# Side-chain replacements in a minibinder against a CENP-V/GFA domain protein

The target was a CENP-V/GFA domain-containing protein from Pseudomonadota.

Target sequence: MSDIYQGSCLCTAVRYELQTAPKAVSHCHCSQCRKGHGALFATYGSVPRGALRILEGADYLTEYPSSESVLRAFCARCGSSLFWSRSQGEFADWISVALATLDTPFTPQKHKHIHLDSAVHGYPHT

The starting design was a helical minibinder of 67 residues.

Starting sequence: QSPEEIADAWDDILDEYMHGSPRNAARAAIRLAGGSEDRLRRLMRDQQATPNMTRLFLKVLAEERAQ

Computed backbone of the complex, before any changes:
């Protein structure tokens, strides 16, 4: 498999490329991830920020500061949640990608559920 | 340690770096490298650590040696 992974938002106006395979794949059940995606959890994988390229639609990318330290990027045209990152500082050198928006097949070797204490009750998760 | 076990440990280190305490991530990487600067540098290169991670992890190693 190539080290290049492409993805896009629902309306395809935003297209992006990852120049390395995502690492640290997790399924986040925290309330911000649930509300930000309208979903029971959000699945992310992370790359160095320099490995993410926006191929098209940068003007549609809008960032929402969901906390003092977190930015969530989404497509302003269709609403697709695309990226999560720290807002600033020396530790903002990695960015997380909503893996459900990948178009290139990717199967992680390892993944885990996090923040299960905030999960919606009554739905299975493993 | 097998390459798979090292990669698994690194994913936990990266998660701690991004979402928890970057300094605790550095301590975990130092333990994975057995406290050796040469092994830590090799680990970080093999796992494609960023320049900021590398700078921090080496700084924490130096601090632990000074204690």
């Amino acid at each position: 498999m190539s080290d290049i992974y492409q993805g896009s938002c629902l309306c395809t106006a935003v297209r992006y490329e990852l120049q390395t395979a995502p690492k640290a794949v997790s399924h986040c059940h925290c309330s911000q991830c649930r509300k930000g995606h309208g979903a029971l959890f959000a699945t992310y994988g992370s790359v160095p920020r320099g490995a993410l390229r926006i191929l098209e639609g940068a003007d549609y990318l809008t960032e929402y500061p969901s906390s003092e330290s977190v930015l969530r990027a989404f497509c302003a045209r269709c609403g697709s949640s695309l990226f999560w990152s720290r807002s600033q500082g020396e530790f903002a050198d990695w960015i997380s990608v909503a893996l459900a928006t990948l178009d290139t097949p990717f199967t992680p070797q390892k993944h885990k559920h996090i923040h299960l204490d905030s999960a919606v009750h009554g739905y299975p998760h493993t | 340690q097998s390459p798979e076990e090292i990669a698994d440990a690194w994913d936990d280190i990266l998660d701690e770096y991004m979402h928890g305490s970057p300094r605790n991530a550095a301590r975990a990487a130092i333990r994975l490298a057995g406290g050796s600067e040469d092994r830590l540098r090799r680990l970080m290169r093999d796992q494609q650590a960023t320049p900021n991670m590398t700078r921090l992890f080496l700084k924490v190693l130096a601090e632990e040696r000074a204690q």

The site on the target comprised strand residues V25, S26, S46, P48, W94, K112 and I114, together with loop residues T20, K23, A24, G89 to D93, K110 and H111. All structures and binding outcomes were computed, and none was tested by experiment. Each trial was built on, and compared with, the best design so far, here called the template. Replacements always refer to the binder.

## 1. Q47→T/Q48→P

This pair was predicted to be neutral. Binder Q47, in helix 3, had hydrogen-bonded to target K23, and Q48, in the following loop, to target T20. Both bonds disappeared, while the new proline rested against target K23 and W94. The bonds appeared dispensable, or were offset by the proline contact. The starting design remained the template.

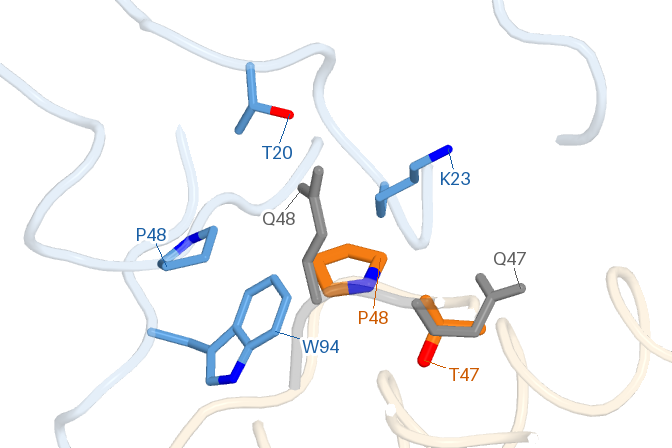
Q47→T/Q48→P near target T20, K23, P48 and W94, with old side chains in gray, new ones in orange and target residues in blue. Dashes in these pictures mark polar contacts in a single prediction; some don't hold up in repeat predictions, and the text doesn't count them.

## 2. D8→E/M53→E

The variant was predicted to bind more weakly and was set aside. Binder D8, in helix 1, had touched target K110, and M53, in helix 4, had lain against target W94. No reliable binding geometry emerged for the variant. A carboxylate beside the tryptophan ring was a plausible liability, although the replacements were not separated.

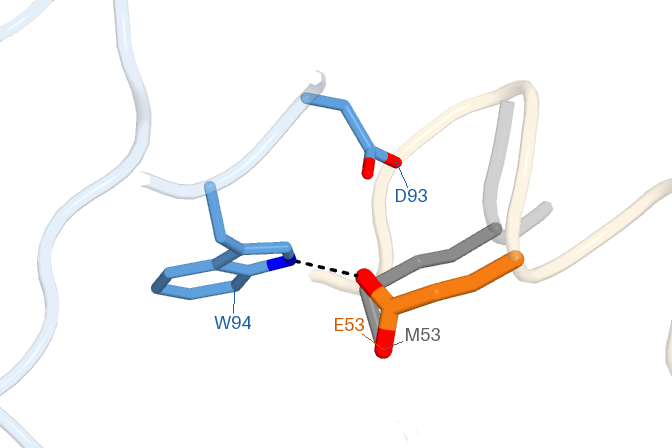
M53→E with target D93 and W94.

## 3. D15→F

Predicted binding was essentially unchanged. In helix 1, a salt bridge to target K112 gave way to nonpolar contacts between the phenylalanine and target A24 and I114. Elsewhere, binder Q47 lost its bond to target K23. The new packing may have roughly repaid the lost polar interactions, and the template was kept.

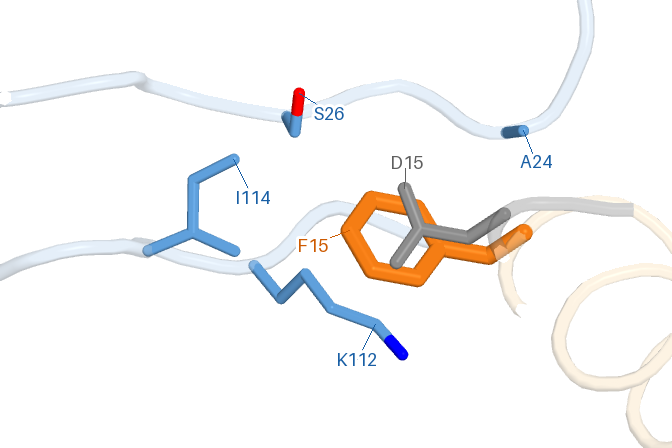
D15→F among target A24, S26, K112 and I114.

## 4. L14→R/Y17→M

These helix 1 replacements were predicted to be strongly deleterious and were dropped. Binder L14 had nestled against target K23, A24 and W94, while Y17 had contacted target F91, D93 and W94 and hydrogen-bonded to D93. The variant could not be placed with confidence. Either a positive charge beside the target lysine or the loss of the tyrosine ring and hydroxyl could have been responsible.

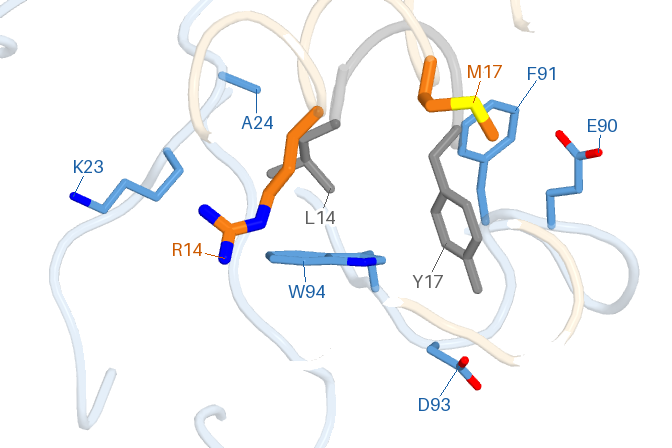
L14→R/Y17→M with target K23, A24, F91, D93 and W94.

## 5. Q47→T

Alone, this replacement was predicted to be neutral, and it was not retained. The shorter threonine only grazed target K23, to which the glutamine had hydrogen-bonded. As in trial 1, that bond seemed to contribute little.

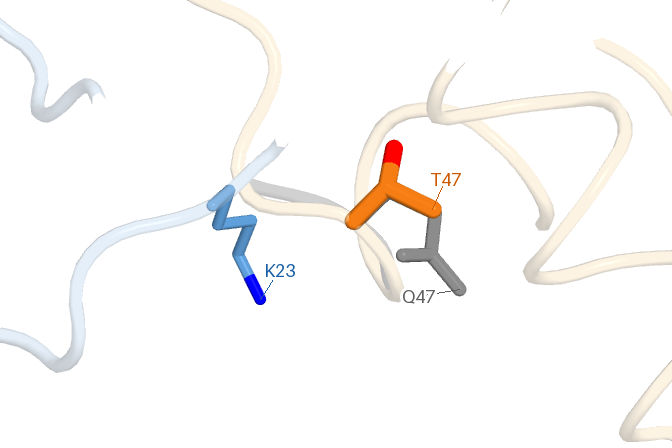
Q47→T beside target K23.

## 6. D12→T/T50→E

Much weaker binding was predicted, so the template stood. Binder D12, in helix 1, had formed a salt bridge with target K112. T50, in the loop before helix 4, had fitted against target P48, D93 and W94 and hydrogen-bonded to D93. With no dependable model of the complex, the cause was uncertain, but the pair removed a favorable charge pairing and put an acid where it could repel target D93.

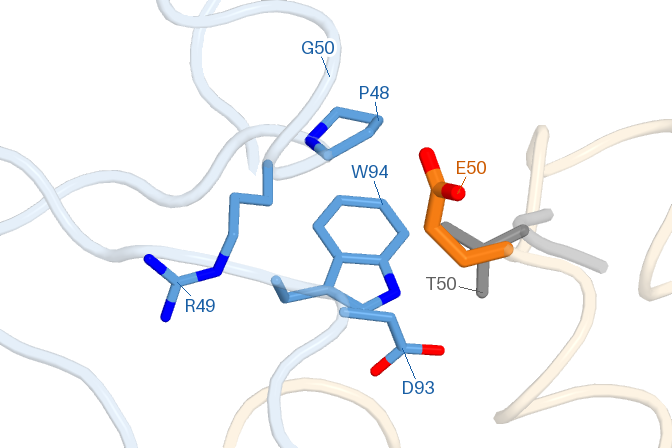
T50→E with target P48, D93 and W94.

## 7. D15→A/L56→D

The combination was predicted to be deleterious and was discarded. Alanine gave up the salt bridge to target K112 and touched only target A24. In helix 4, aspartate failed to maintain the leucine's contact with target F91, and binder Y17 also let go of target D93. Since trial 3 had tolerated losing the bridge, the small size of alanine or the charge at position 56 was the likelier cause.

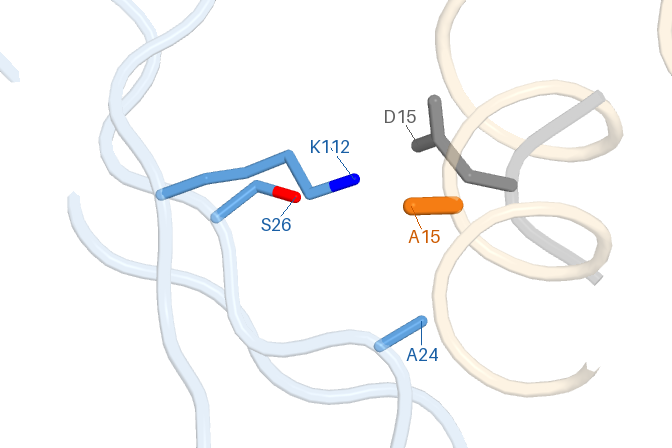
D15→A near target A24, S26 and K112.

## 8. L14→P/H19→R

This design was predicted to bind more weakly and was not pursued. Of the leucine's partners, proline kept target W94 but lost K23 and A24. Arginine, also in helix 1, preserved the histidine's contact with target W84 and added a hydrogen bond to target S96. Proline lacks the backbone NH that a helix needs, so local distortion may have outweighed the new bond.

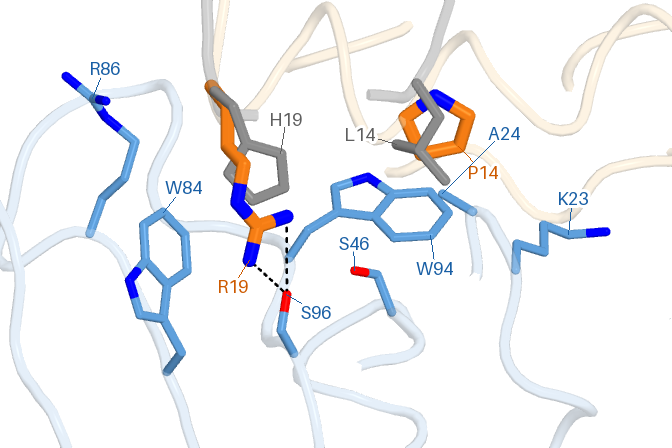
L14→P/H19→R with target K23, A24, W84, W94 and S96.

## 9. W10→L/T50→N

The prediction was again for weaker binding, leaving the template unchanged. Binder W10, in helix 1, had merely brushed target K23, and leucine made no lasting contact. Asparagine at position 50 still hydrogen-bonded to target D93 but no longer met target P48 or W94. This suggested that threonine supplied nonpolar packing as well as a bond, although removing the tryptophan might also have unsettled the binder's fold.

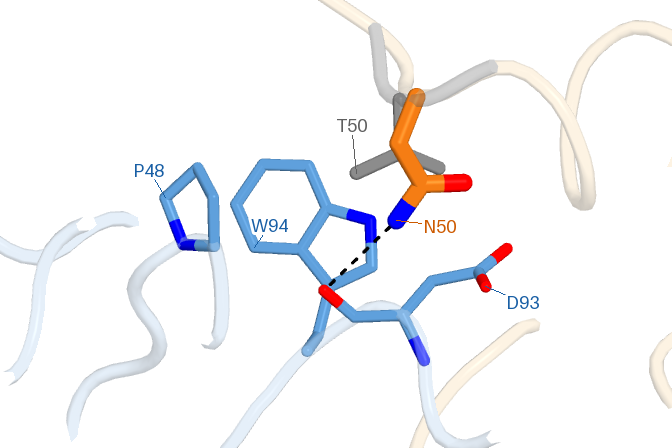
T50→N with target P48, D93 and W94.

## 10. N52→G/M53→L

These helix 4 replacements were predicted to be deleterious and were not kept. Binder N52 had touched target E90 and D93 and hydrogen-bonded to the E90 backbone, and M53 had met target W94. Both new residues made only backbone hydrogen bonds to target D93, from which binder Y17 detached. The backbone bonds apparently did not make up for the side-chain contacts, and glycine may have loosened the helix.

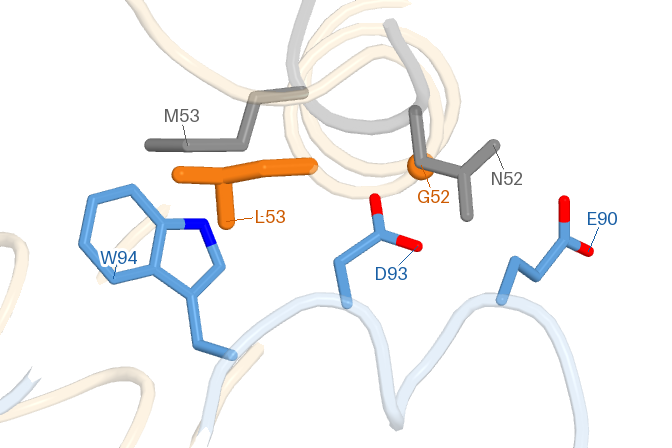
N52→G/M53→L with target E90, D93 and W94.

## 11. P22→E/N52→K

The net effect was predicted to be neutral, and the template stayed. In helix 2, glutamate lost the proline's contact with target F91. Lysine at position 52 exchanged the hydrogen bond to the target E90 backbone for a salt bridge with that residue, while still touching target D93. A positive charge suited this acidic loop in principle, and a gain there may have masked a loss at position 22.

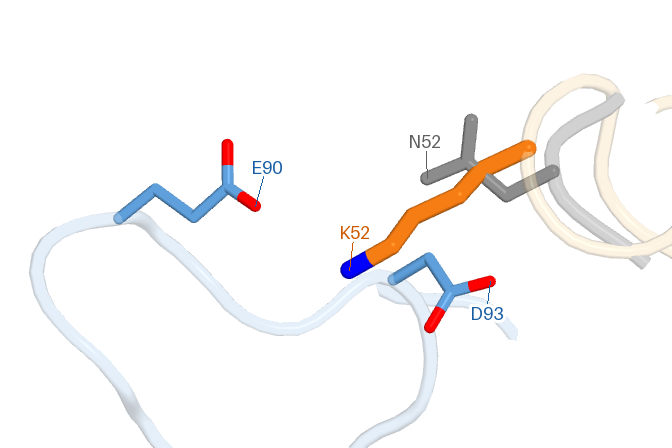
N52→K beside target E90 and D93.

## 12. D15→F/H19→F

The double replacement was predicted to bind more tightly and became the template. Binder F15 gave up the aspartate's salt bridge but lay against target A24, K112 and I114. F19 contacted target W84, as the histidine had. Because D15→F alone had been neutral, the gain pointed to H19→F, by itself or in cooperation with F15. Neighboring phenyl rings probably offered this part of the target a more continuous nonpolar surface.

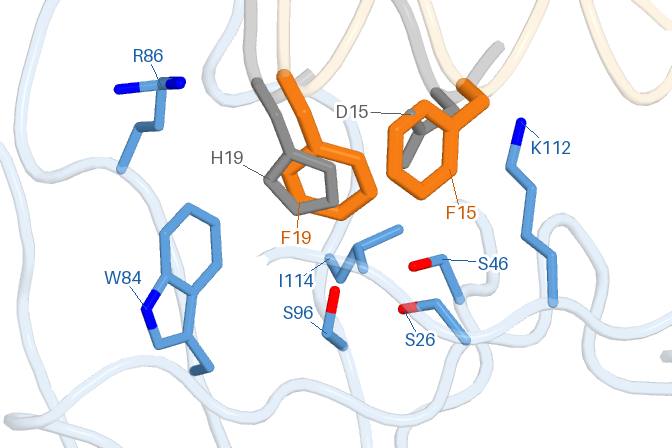
D15→F/H19→F with target S26, W84, K112 and I114.

## 13. L14→Y/N52→G

Against the new template, this pair was predicted to bind far more weakly and was rejected. Tyrosine touched target K23 and W94, just as leucine had. Glycine again lost the bond to target E90 and made only a backbone bond to target D93, while binder Y17 separated from D93. The glycine was a suspect shared with trial 10, and the bulkier tyrosine may have added strain.

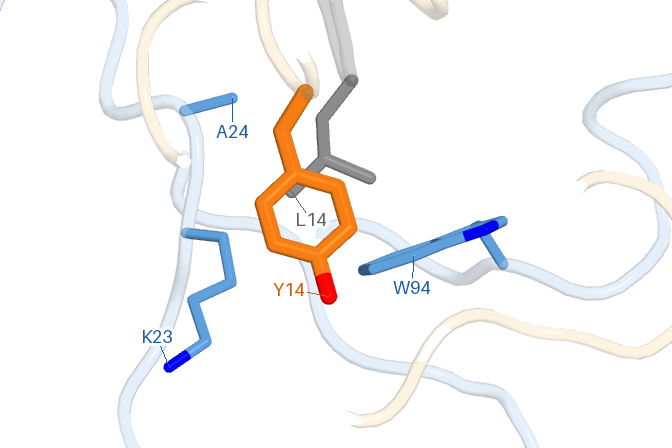
L14→Y with target K23, A24 and W94.

## 14. L14→Q/F15→H

These replacements were predicted to be deleterious, and the template was retained. Glutamine kept the leucine's contacts with target K23 and W94 and also reached A24. Histidine stayed near target A24 and K112 and hydrogen-bonded to the target V25 backbone, but lost I114. Binder Y17 also parted from target D93. Burying polar groups costs them their bonds to water, which may have outweighed the added contacts.

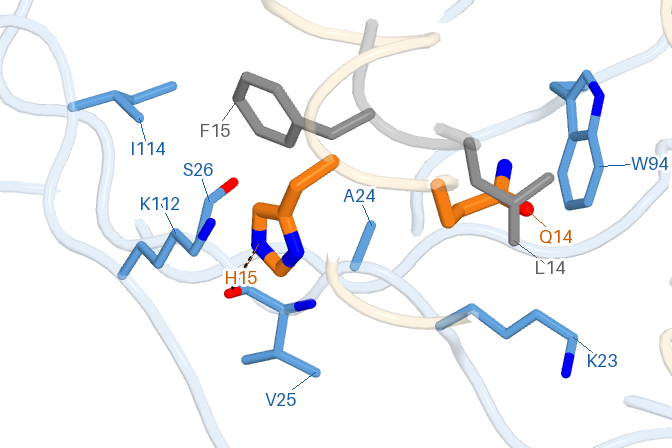
L14→Q/F15→H with target K23, A24, V25, W94, K112 and I114.

## 15. E4→A/M18→L

Far tighter binding was predicted, and both replacements were carried into the template. Position 4, early in helix 1, had no persistent target contact before or after. Further along that helix, leucine kept the methionine's contact with target W94 but lost target S46 and a backbone bond to target R86. Binder L14 regained target A24, and Y17 moved its hydrogen bond from target D93 to E90.

These contacts did not readily explain so large a gain. The less flexible leucine may have seated the helix better, or alanine may have stabilized it, but neither was tried alone.

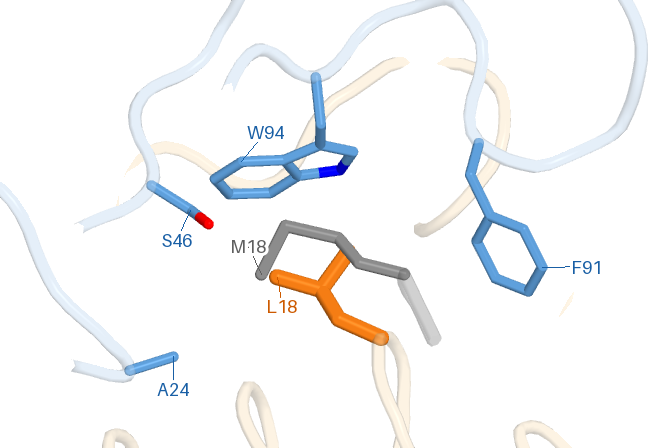
M18→L with target A24, S46, F91 and W94.

## 16. D8→Y/Y17→V

This variant was predicted to bind much more weakly and was abandoned. Binder D8 had by now formed a salt bridge and a backbone hydrogen bond with target K110, which tyrosine merely touched. Valine at position 17 kept target F91 but lost the contact and hydrogen bond with target E90. Either loss could have mattered, and valine is also a poor helix former.

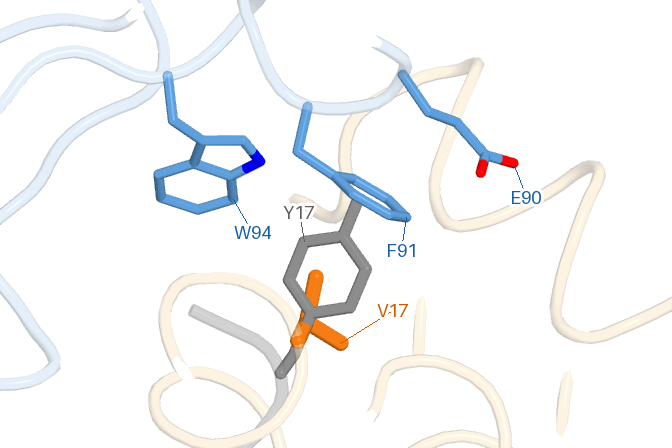
Y17→V with target E90, F91 and W94.

## 17. L18→N/Q47→E

The pair was predicted to be strongly deleterious and was not adopted. Asparagine still touched target W94 and restored the backbone bond to target R86, while binder Y17 shifted from target E90 back to D93. Glutamate at position 47 lost an already faint contact with target K23. Given the earlier tolerance at that position, a polar amide against the target tryptophan was the more probable cause.

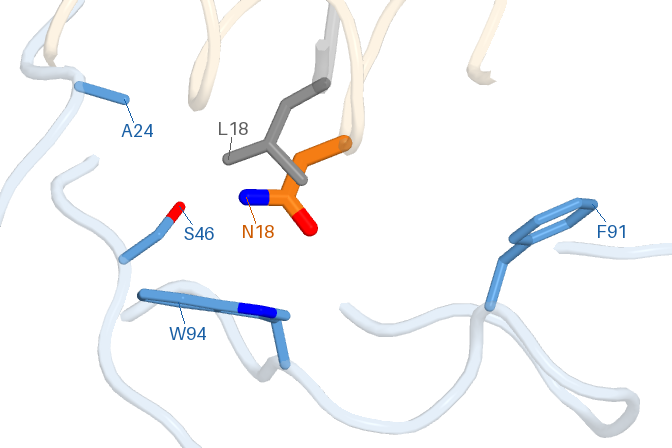
L18→N with target A24, S46, F91 and W94.

## 18. Q48→G

This loop replacement was predicted to make little difference, so the template was unchanged. Glycine removed the hydrogen bond to target T20 and only skimmed target P48 and W94. Together with trial 1, this suggested that the bond was expendable.

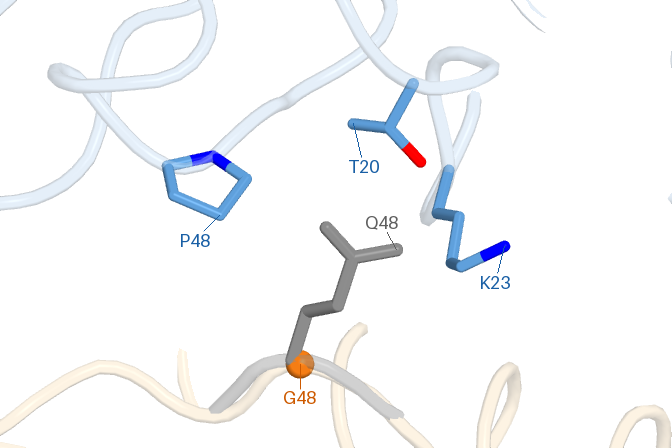
Q48→G near target T20, K23 and P48.

## 19. L18→F

The replacement was predicted to be beneficial and was adopted. Leucine had contacted only target W94, whereas phenylalanine reached target A24, S46, F91 and W94. Binder Y17 also gained contact with target W94, although binder M53 lost it and L14 lost target A24. The larger ring probably filled this partly aromatic hollow more completely, and as the sole replacement it could be credited with the gain.

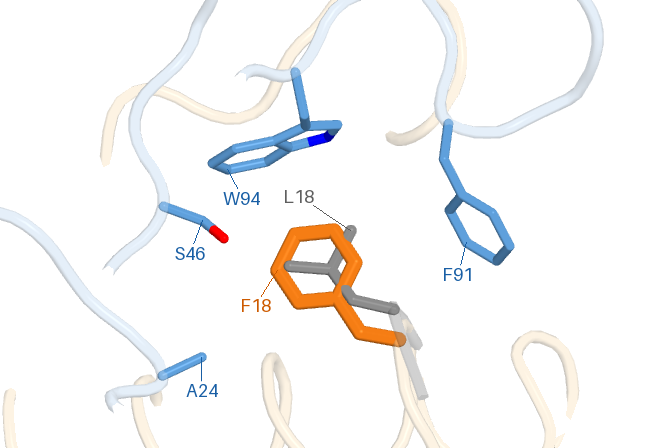
L18→F among target A24, S46, F91 and W94.

## Final design and the preferences of the target

The best design came from trial 19 and carried E4→A/D15→F/M18→F/H19→F. It was predicted to bind far more tightly than the starting design, with a confidently modelled interface.

Final sequence: QSPAEIADAWDDILFEYFFGSPRNAARAAIRLAGGSEDRLRRLMRDQQATPNMTRLFLKVLAEERAQ

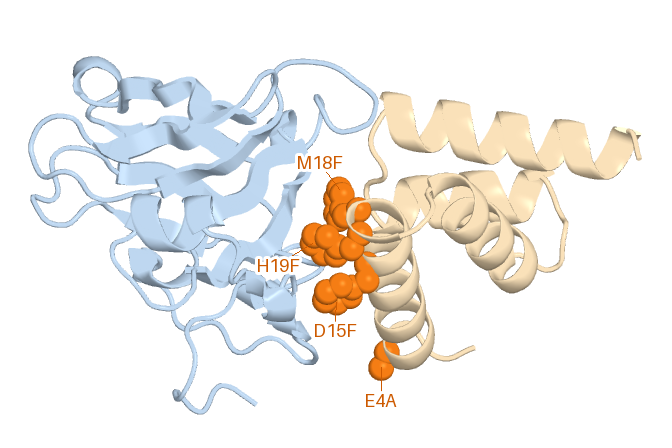
The final complex, with the target in pale blue, the binder in pale orange and side chains differing from the start as orange spheres.

The predictions favored a nonpolar face on binder helix 1. The clearest preference was at position 18, where phenylalanine against target F91 and W94 surpassed leucine. Phenylalanines at 15 and 19 were favored as a pair, with F15 finally lying against target A24, V25, H111 and K112, and F19 against target S26 and I114. Leucine at 14 and tyrosine at 17 were best left in place, although each was only ever replaced alongside another residue.

Around this core, the favored design placed binder D8 and D12 opposite target K110 and bonded D11 to the target A24 backbone. Binder T50 combined a hydrogen bond to target D93 with packing against target P48 and W94, and N52 bonded to the target's acidic loop, where lysine also seemed acceptable. Positions 47 and 48 were permissive.

Mostly on the evidence of paired replacements, the predictions argued against polar residues at binder positions 14 and 18, proline or tyrosine at 14, glycine at 52, and acids at 50, 53 or 56. Overall, they favored close nonpolar packing around target W94 over additional hydrogen bonds.